# Side-chain requirements at a nanobody interface with WhiB

A surface that mixes aromatic rings with charged groups poses a double problem: a binder must cover the nonpolar patches without stranding polar atoms away from water. The site considered here, on the Streptomyces transcriptional regulator WhiB, set tryptophans and phenylalanines beside acidic loops and accessible backbone.

Target sequence: MDWRARGLCLTEDPDLFFPIGGFNSGPAAIQTDEAKAVCRHCPVTRQCLAWAVDAGPVEGIWGGTTEGERRALRRRAVRASRATESAA

Starting nanobody: QVQLVESGGGLVQAGDSLTLSCAASGRTSSTVAIGWFRQHPGKEREFVASIGSYNGRTYYADSVKGRFTISRDDVKNMVYLQMNSLKPEDTAVYYCAANDAPHPSYRPSLYSYWGQGTQVTVSS

A model of the two together, with the target as the first chain:
């Protein structure tokens, strides 16, 4: 069975995972926290996050993360890879 | 590989009903949902309805809720959009699409596979 079938988000309103009102508005922050709470209990959060990081820039809350958080994860991975290559 | 073919479009009058069909062959276990989108002239594609591949849960745009019904036949690999009480503003090219992103989405950019589209024209 595909891991996607175990996602808790499958029974939620999809709009929950796409906060409205810009990046820093109070309502968007509340909605983001609600979406993340669903992801915290999800048995496949790791698989979902890995999918989202590999997909490149993608809007929405995936694997408990915002796009900004995923950008930071990608930047840390690039820095680590460059450090490893320089040490070699 | 998912292949999607729409049919059932045509010219109808306001108040009429029409059923669109989507033949969805080659779906894999990663196909989360099949959705219908529509594109008005000069506009971007907008969400109409979707049905979950795993749980059959349905979602509708507010503009069609109560008038349109999405359904599926898993034996025939078909997804249907029953459109009742059609209005001139429903005139658009209707597309069937498959979403393999991990959760259902209203956003066309998250659907990876698309049909060719079928025209629906609703005259007054």
């Amino acid at each position: 069975m595909d891991w996607r079938a175990r996602g808790l988000c499958l029974t939620e309103d999809p709009d929950l995972f796409f906060p409205i009102g810009g990046f820093n508005s109070g309502p968007a922050a509340i909605q983001t926290d609600e979406a993340k709470a669903v992801c915290r209990h999800c048995p496949v959060t790791r698989q979902c996050l890995a999918w989202a990081v590999d997909a490149g820039p993608v809007e929405g809350i995936w694997g408990g993360t915002t796009e900004g958080e995923r950008r930071a994860l990608r930047r840390r991975a690039v820095r680590a890879s460059r450090a490893t290559e320089s040490a070699a | 590989q998912v292949q999607l073919v729409e049919s059932g479009g045509g010219l109808v009058q306001a108040g009429d009903s029409l059923t669109l069909s989507c033949a969805a062959s080659g779906r894999t276990s990663s196909t989360v949902a099949i959705g219908w989108f529509r594109q008005h002239p000069g506009k971007e594609r907008e969400f109409v309805a979707s049905i979950g591949s795993y749980n059959g849960r349905t979602y509708y745009a507010d503009s069609v809720k109560g008038r349109f019904t999405i359904s599926r036949d898993d034996v025939k690999n078909m997804v249907y959009l029953q459109m009742n009480s059609l209005k001139p503003e429903d005139t658009a090219v209707y597309y069937c699409a498959a979403n393999d992103a991990p959760h259902p989405s209203y956003r066309p950019s998250l659907y990876s596979y698309w049909g060719q589209g079928t025209q629906v024209t609703v005259s007054s």

Numbering ran sequentially along each chain, without an antibody convention. Each step made substitutions in the incumbent, the best binder so far. All structures and effects came from comparing computed interfaces, and none was measured.

## CDR3 and the neighbouring CDR2 contacts

After the first substitution, tyrosine 106 to arginine, the binder showed predicted parity in affinity with the incumbent. The tyrosine had hydrogen-bonded to target Asp13 and rested against Pro14 and Asp15, whereas arginine formed salt bridges with both aspartates. Charge pairing may simply have offset the lost ring packing, and tyrosine stayed.

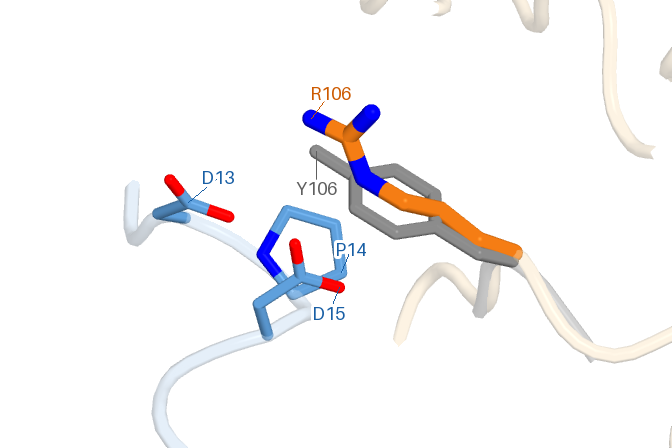
Tyrosine 106 to arginine beside target Asp13, Pro14 and Asp15, with the old side chain gray, the new one orange and target residues blue. In every panel, a dashed line is a polar contact in that particular model; the discussion ignores those that don't recur across predictions.

The second step combined asparagine 55 to glycine, arginine 57 to lysine, alanine 101 to proline and tyrosine 106 to lysine, and was predicted to underperform the incumbent by far. No reliable binding geometry emerged, and the set was dropped. Binder Asn55 and Arg57 had hydrogen-bonded to the target backbone at Leu10 and Thr11, and binder Ala101 had touched target Trp51 and Trp62, so several supports had changed together.

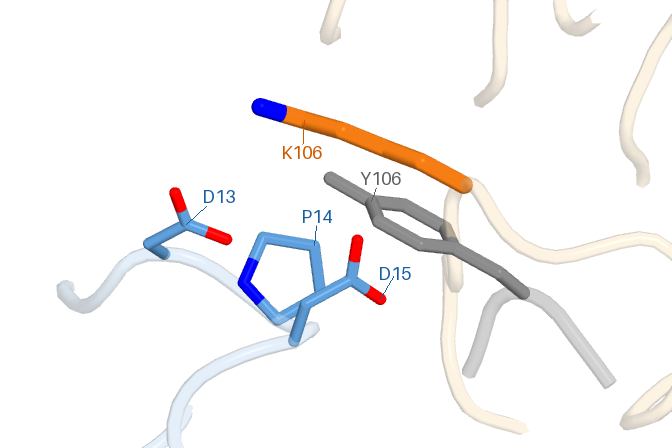
Tyrosine 106 to lysine, with target Asp13, Pro14 and Asp15.

With tyrosine 106 to asparagine and leucine 110 to methionine introduced, predicted affinity held steady. Asparagine replaced the tyrosine's contacts with a hydrogen bond to target Asp15, while methionine preserved packing against target Phe18 and Trp62 and also reached Val58. Neither was retained.

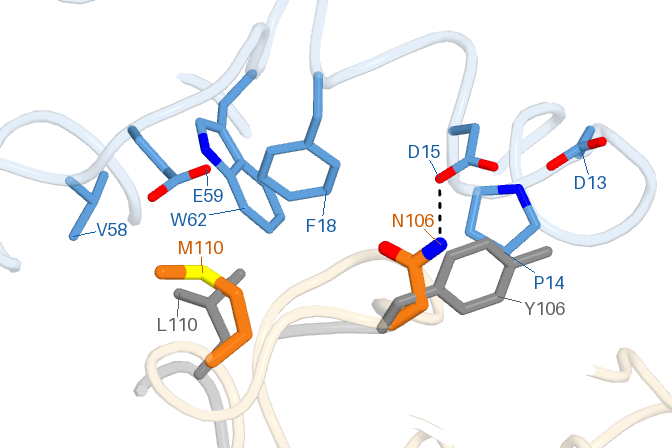
Leucine 110 to methionine and tyrosine 106 to asparagine, with target Asp15, Phe18, Val58 and Trp62.

After histidine 103 to methionine and tyrosine 106 to lysine, the binder showed a predicted gain in affinity and became the incumbent. Methionine gave up histidine's hydrogen bond to the backbone of target Ile61 but remained among Cys9, Phe17, Phe18 and Trp62, a pocket plausibly suited to a flexible, nonpolar thioether. Lysine exchanged the hydrogen bond to target Asp13 for a salt bridge with Asp15 and still lay against Pro14. The two contributions could not be separated.

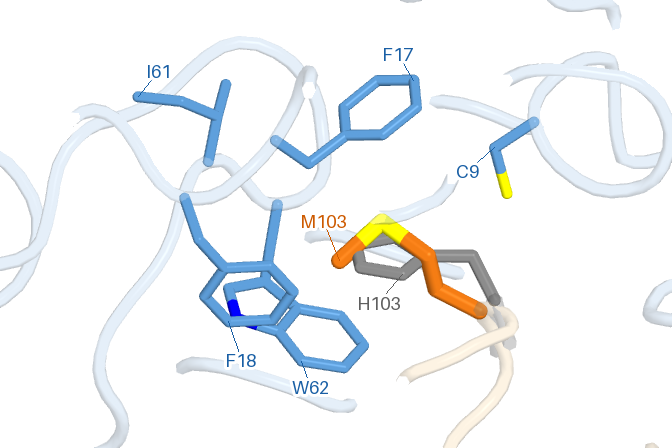
Histidine 103 to methionine, with target Cys9, Phe17, Phe18, Ile61 and Trp62.

The set of arginine 57 to tyrosine, tyrosine 59 to histidine, proline 102 to leucine and serine 105 to arginine was predicted to fall far short of the incumbent, and gave no dependable complex. Binder Pro102 had nestled against target Trp3, Trp51 and Trp62. Losing its rigid ring may have mattered, as may disturbing the CDR2 hydrogen bonds to the target backbone.

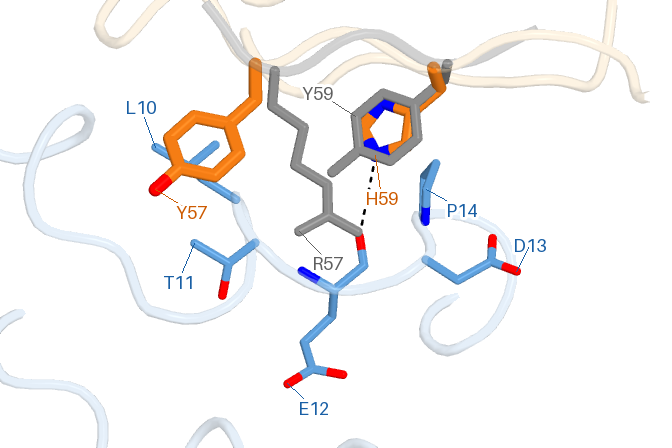
Tyrosine 59 to histidine and arginine 57 to tyrosine, along target Leu10 to Pro14.

## The Arg4 and Leu10 face and the adjacent tryptophans

With valine 32 to isoleucine introduced in CDR1, predicted affinity fell sharply. Valine had packed against target Arg4, but the variant could not be placed with confidence. The contacts did not explain why one added methylene cost so much in this background.

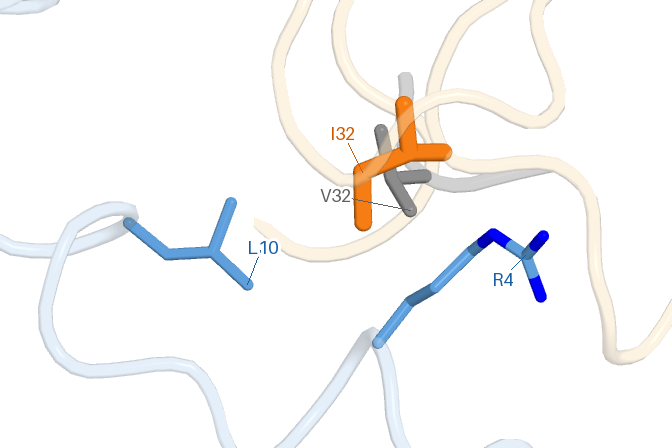
Valine 32 to isoleucine, with target Arg4 and Leu10.

After valine 32 to tyrosine and tyrosine 54 to phenylalanine, the binder showed a large predicted loss in affinity. Both original residues had touched target Arg4, with binder Tyr54 also covering target Ala5 and Leu10. A ring at position 32 might have crowded this region, although no trustworthy structure was obtained to show it.

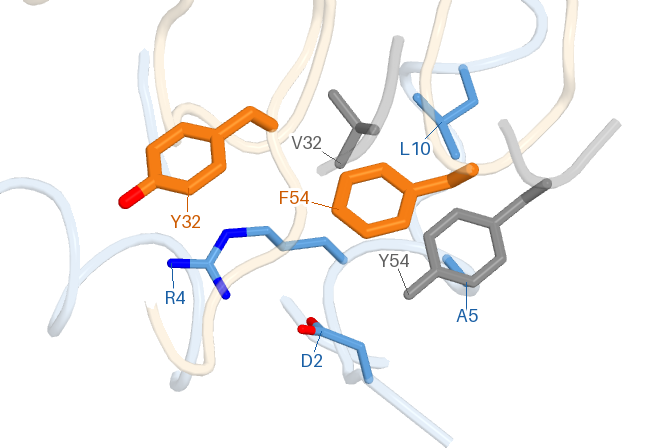
Tyrosine 54 to phenylalanine and valine 32 to tyrosine, with target Asp2, Arg4, Ala5 and Leu10.

Serine 30 to aspartate was predicted to match the incumbent. The residue stayed against target Arg4 and added a backbone hydrogen bond to it, but no salt bridge. Contacts gained elsewhere may have been offset by binder Ser29 parting from target Asp2, and serine was kept.

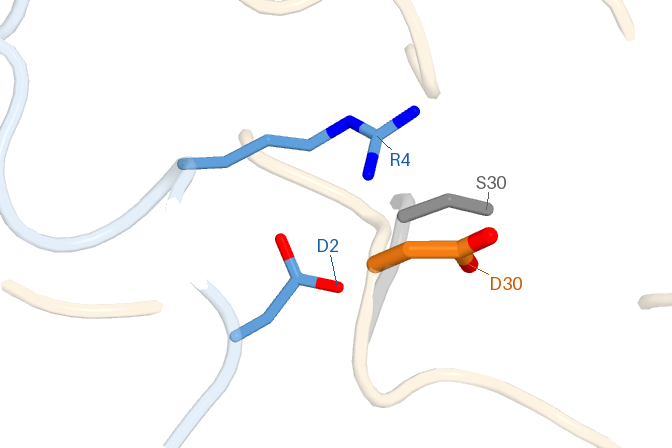
Serine 30 to aspartate, with target Asp2 and Arg4.

With alanine 101 to lysine introduced in CDR3, modelled affinity was essentially unchanged. Lysine lay against target Trp51 and Trp62 as alanine had, presumably through its hydrocarbon stem. The extra length was tolerated without benefit, so alanine remained.

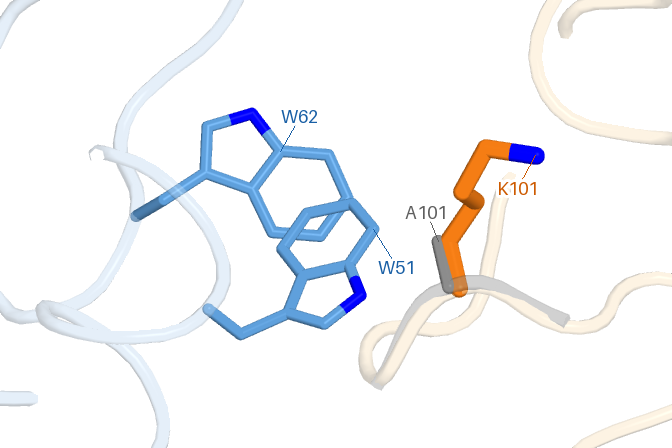
Alanine 101 to lysine, with target Trp51 and Trp62.

## CDR2 and its supporting loops

After asparagine 55 to leucine, the binder showed a steep loss in predicted affinity and no well-defined placement. Asparagine had hydrogen-bonded to the backbone of target Leu10. Leucine is similar in size but lacks the amide, which suggested that this bond mattered, consistent with the earlier loss when glycine occupied the position.

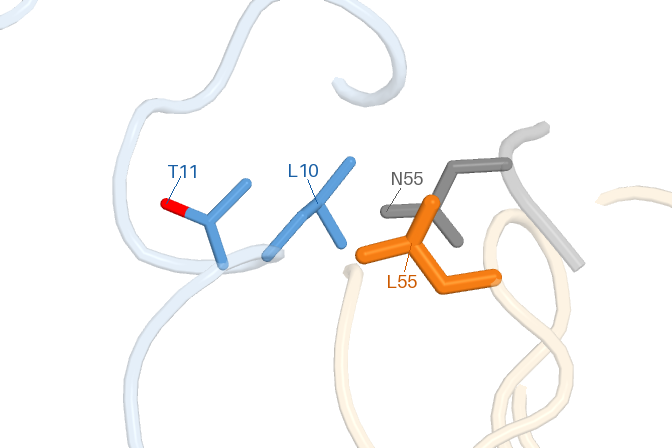
Asparagine 55 to leucine, with target Leu10 and Thr11.

Together, threonine 31 to isoleucine, tyrosine 54 to phenylalanine, arginine 57 to lysine and leucine 110 to isoleucine were predicted to outperform the incumbent, and all were carried forward. Position 31 still made no persistent contact. Phenylalanine kept target Arg4 and Ala5 but left Leu10, lysine lost the hydrogen bond to target Thr11, and binder Ile110 preserved packing against target Phe18 and Trp62. Elsewhere, binder Asp100 gained a backbone hydrogen bond to target Arg4, and binder Pro102 reached target Cys48. The interface may have settled differently, but no single substitution could be credited.

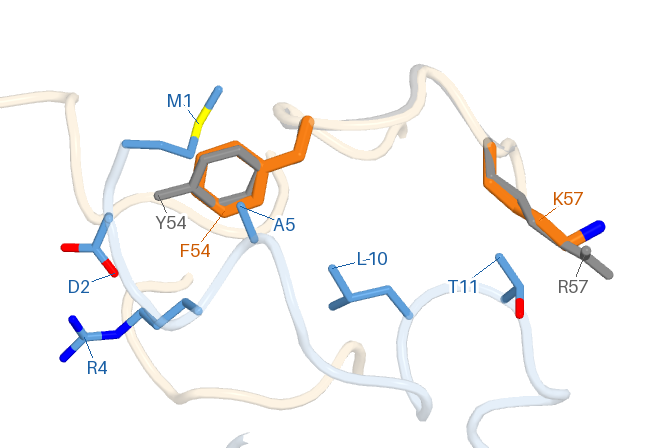
Tyrosine 54 to phenylalanine and arginine 57 to lysine, with target Arg4, Ala5, Leu10 and Thr11.

With phenylalanine 54 to proline and aspartate 100 to arginine introduced, predicted affinity fell steeply, leaving no credible arrangement. Both original residues had engaged target Arg4. Proline removed an aromatic surface and constrained the loop, while arginine brought a like charge near that target residue; either could have been responsible.

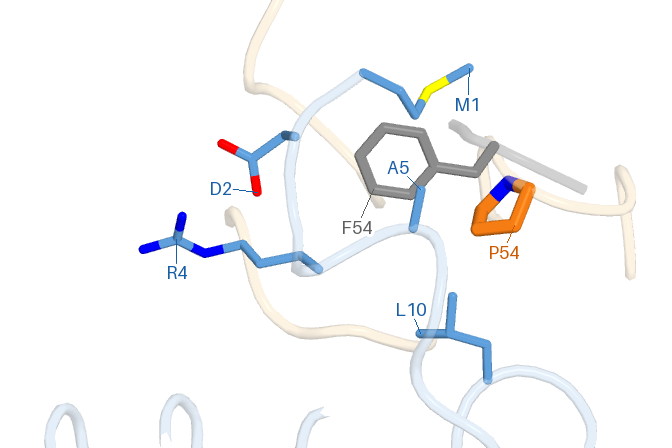
Phenylalanine 54 to proline, laid onto the earlier design's pose, with target Arg4, Ala5 and Leu10.

After tyrosine 59 to alanine, the binder showed computed parity in affinity with the incumbent. Alanine lost the hydrogen bonds to the backbone of target Leu10 and Glu12, along with packing against Pro14. The contacts did not account for this tolerance, and tyrosine was retained.

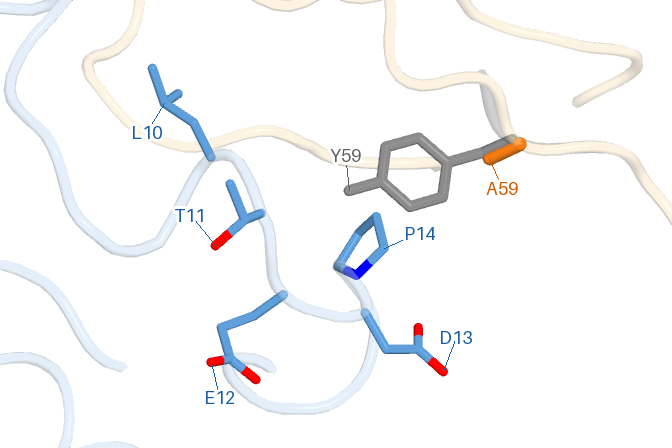
Tyrosine 59 to alanine, along target Leu10 to Pro14.

The next step joined phenylalanine 54 to proline, aspartate 100 to asparagine, serine 105 to asparagine and arginine 107 to lysine, and was predicted to underperform greatly, with no reliable geometry. Binder Ser105 and Arg107 had touched target Phe18, and the arginine had paired with target Glu59. Proline at position 54 was now common to two large losses, although never tested alone.

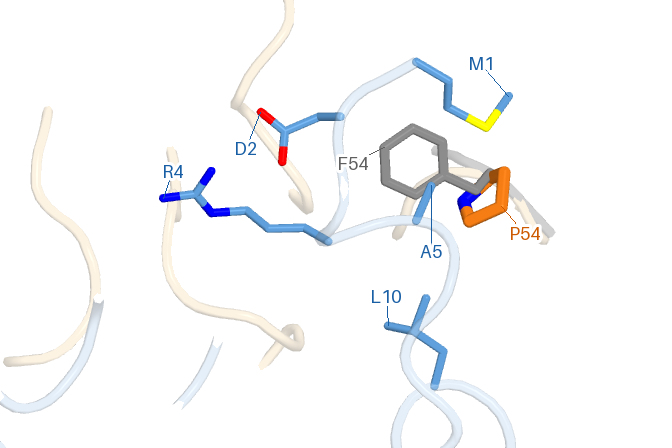
Phenylalanine 54 to proline, with target Met1, Asp2, Arg4, Ala5 and Leu10.

## Where CDR1 meets CDR2

With valine 32 to isoleucine introduced into the current incumbent, predicted affinity rose, and the substitution was kept. Isoleucine maintained contact with target Arg4 and extended to Leu10. The same substitution had been strongly unfavourable before positions 31, 54, 57 and 110 changed. One possible explanation was that binder Phe54, having withdrawn from target Leu10, left room for it.

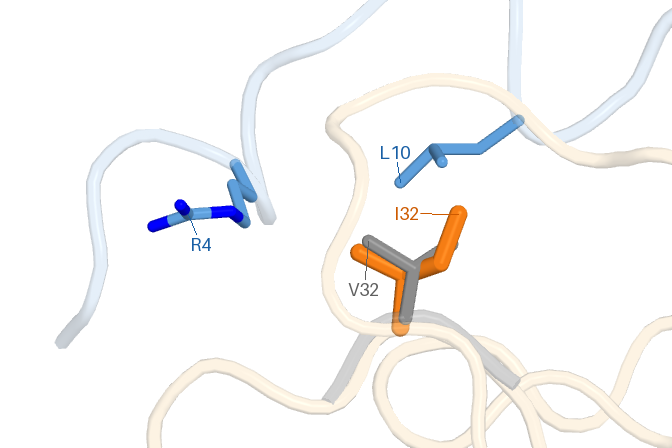
Valine 32 to isoleucine, with target Arg4 and Leu10.

After isoleucine 32 to tryptophan and phenylalanine 54 to tyrosine, the binder showed a large predicted loss in affinity and could not be positioned reliably. The original pair had covered target Met1, Arg4, Ala5 and Leu10. An indole and a restored hydroxyl may together have overfilled that space.

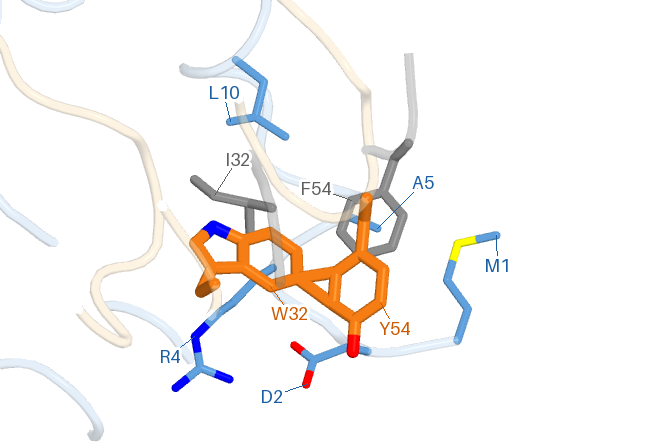
Phenylalanine 54 to tyrosine and isoleucine 32 to tryptophan, with target Met1, Arg4, Ala5 and Leu10.

## The interface as a whole

The best design carried Ile31, Ile32, Phe54, Lys57, Met103, Lys106 and Ile110. It was predicted to be far better than the starting nanobody, although its interface was modelled with only moderate confidence.

Final sequence: QVQLVESGGGLVQAGDSLTLSCAASGRTSSIIAIGWFRQHPGKEREFVASIGSFNGKTYYADSVKGRFTISRDDVKNMVYLQMNSLKPEDTAVYYCAANDAPMPSKRPSIYSYWGQGTQVTVSS

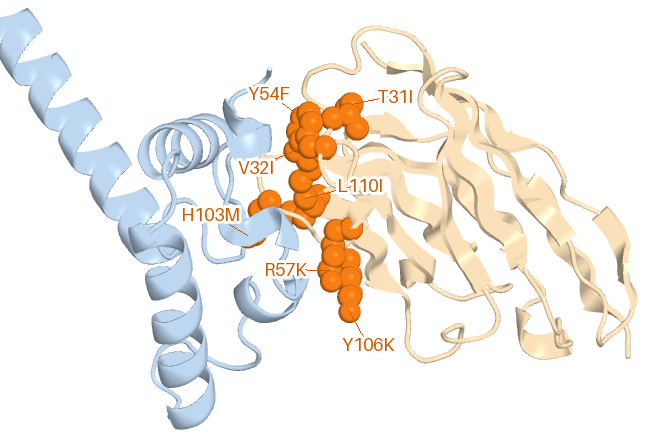
The final complex, with the target pale blue, the binder pale orange and side chains that differ from the start as orange spheres.

The predictions favoured a largely nonpolar CDR3 core over the target's aromatic residues: binder Ala101 and Pro102 against the tryptophans, Met103 among target Cys9, Phe17, Phe18 and Trp62, and an aliphatic residue at binder position 110. At the rim, binder Lys106 and Arg107 paired with target Asp15 and Glu59, although arginine alone at position 106 brought no gain.

Around target Arg4 and Leu10, they favoured a hydrogen-bonding asparagine at binder position 55, phenylalanine at 54 and, in that background, isoleucine at 32. Positions 30, 59 and 101 each tolerated a substantial change. They argued against leucine at 55 and, less directly because other substitutions were present, against large rings at 32, proline at 54 and replacement of binder Pro102.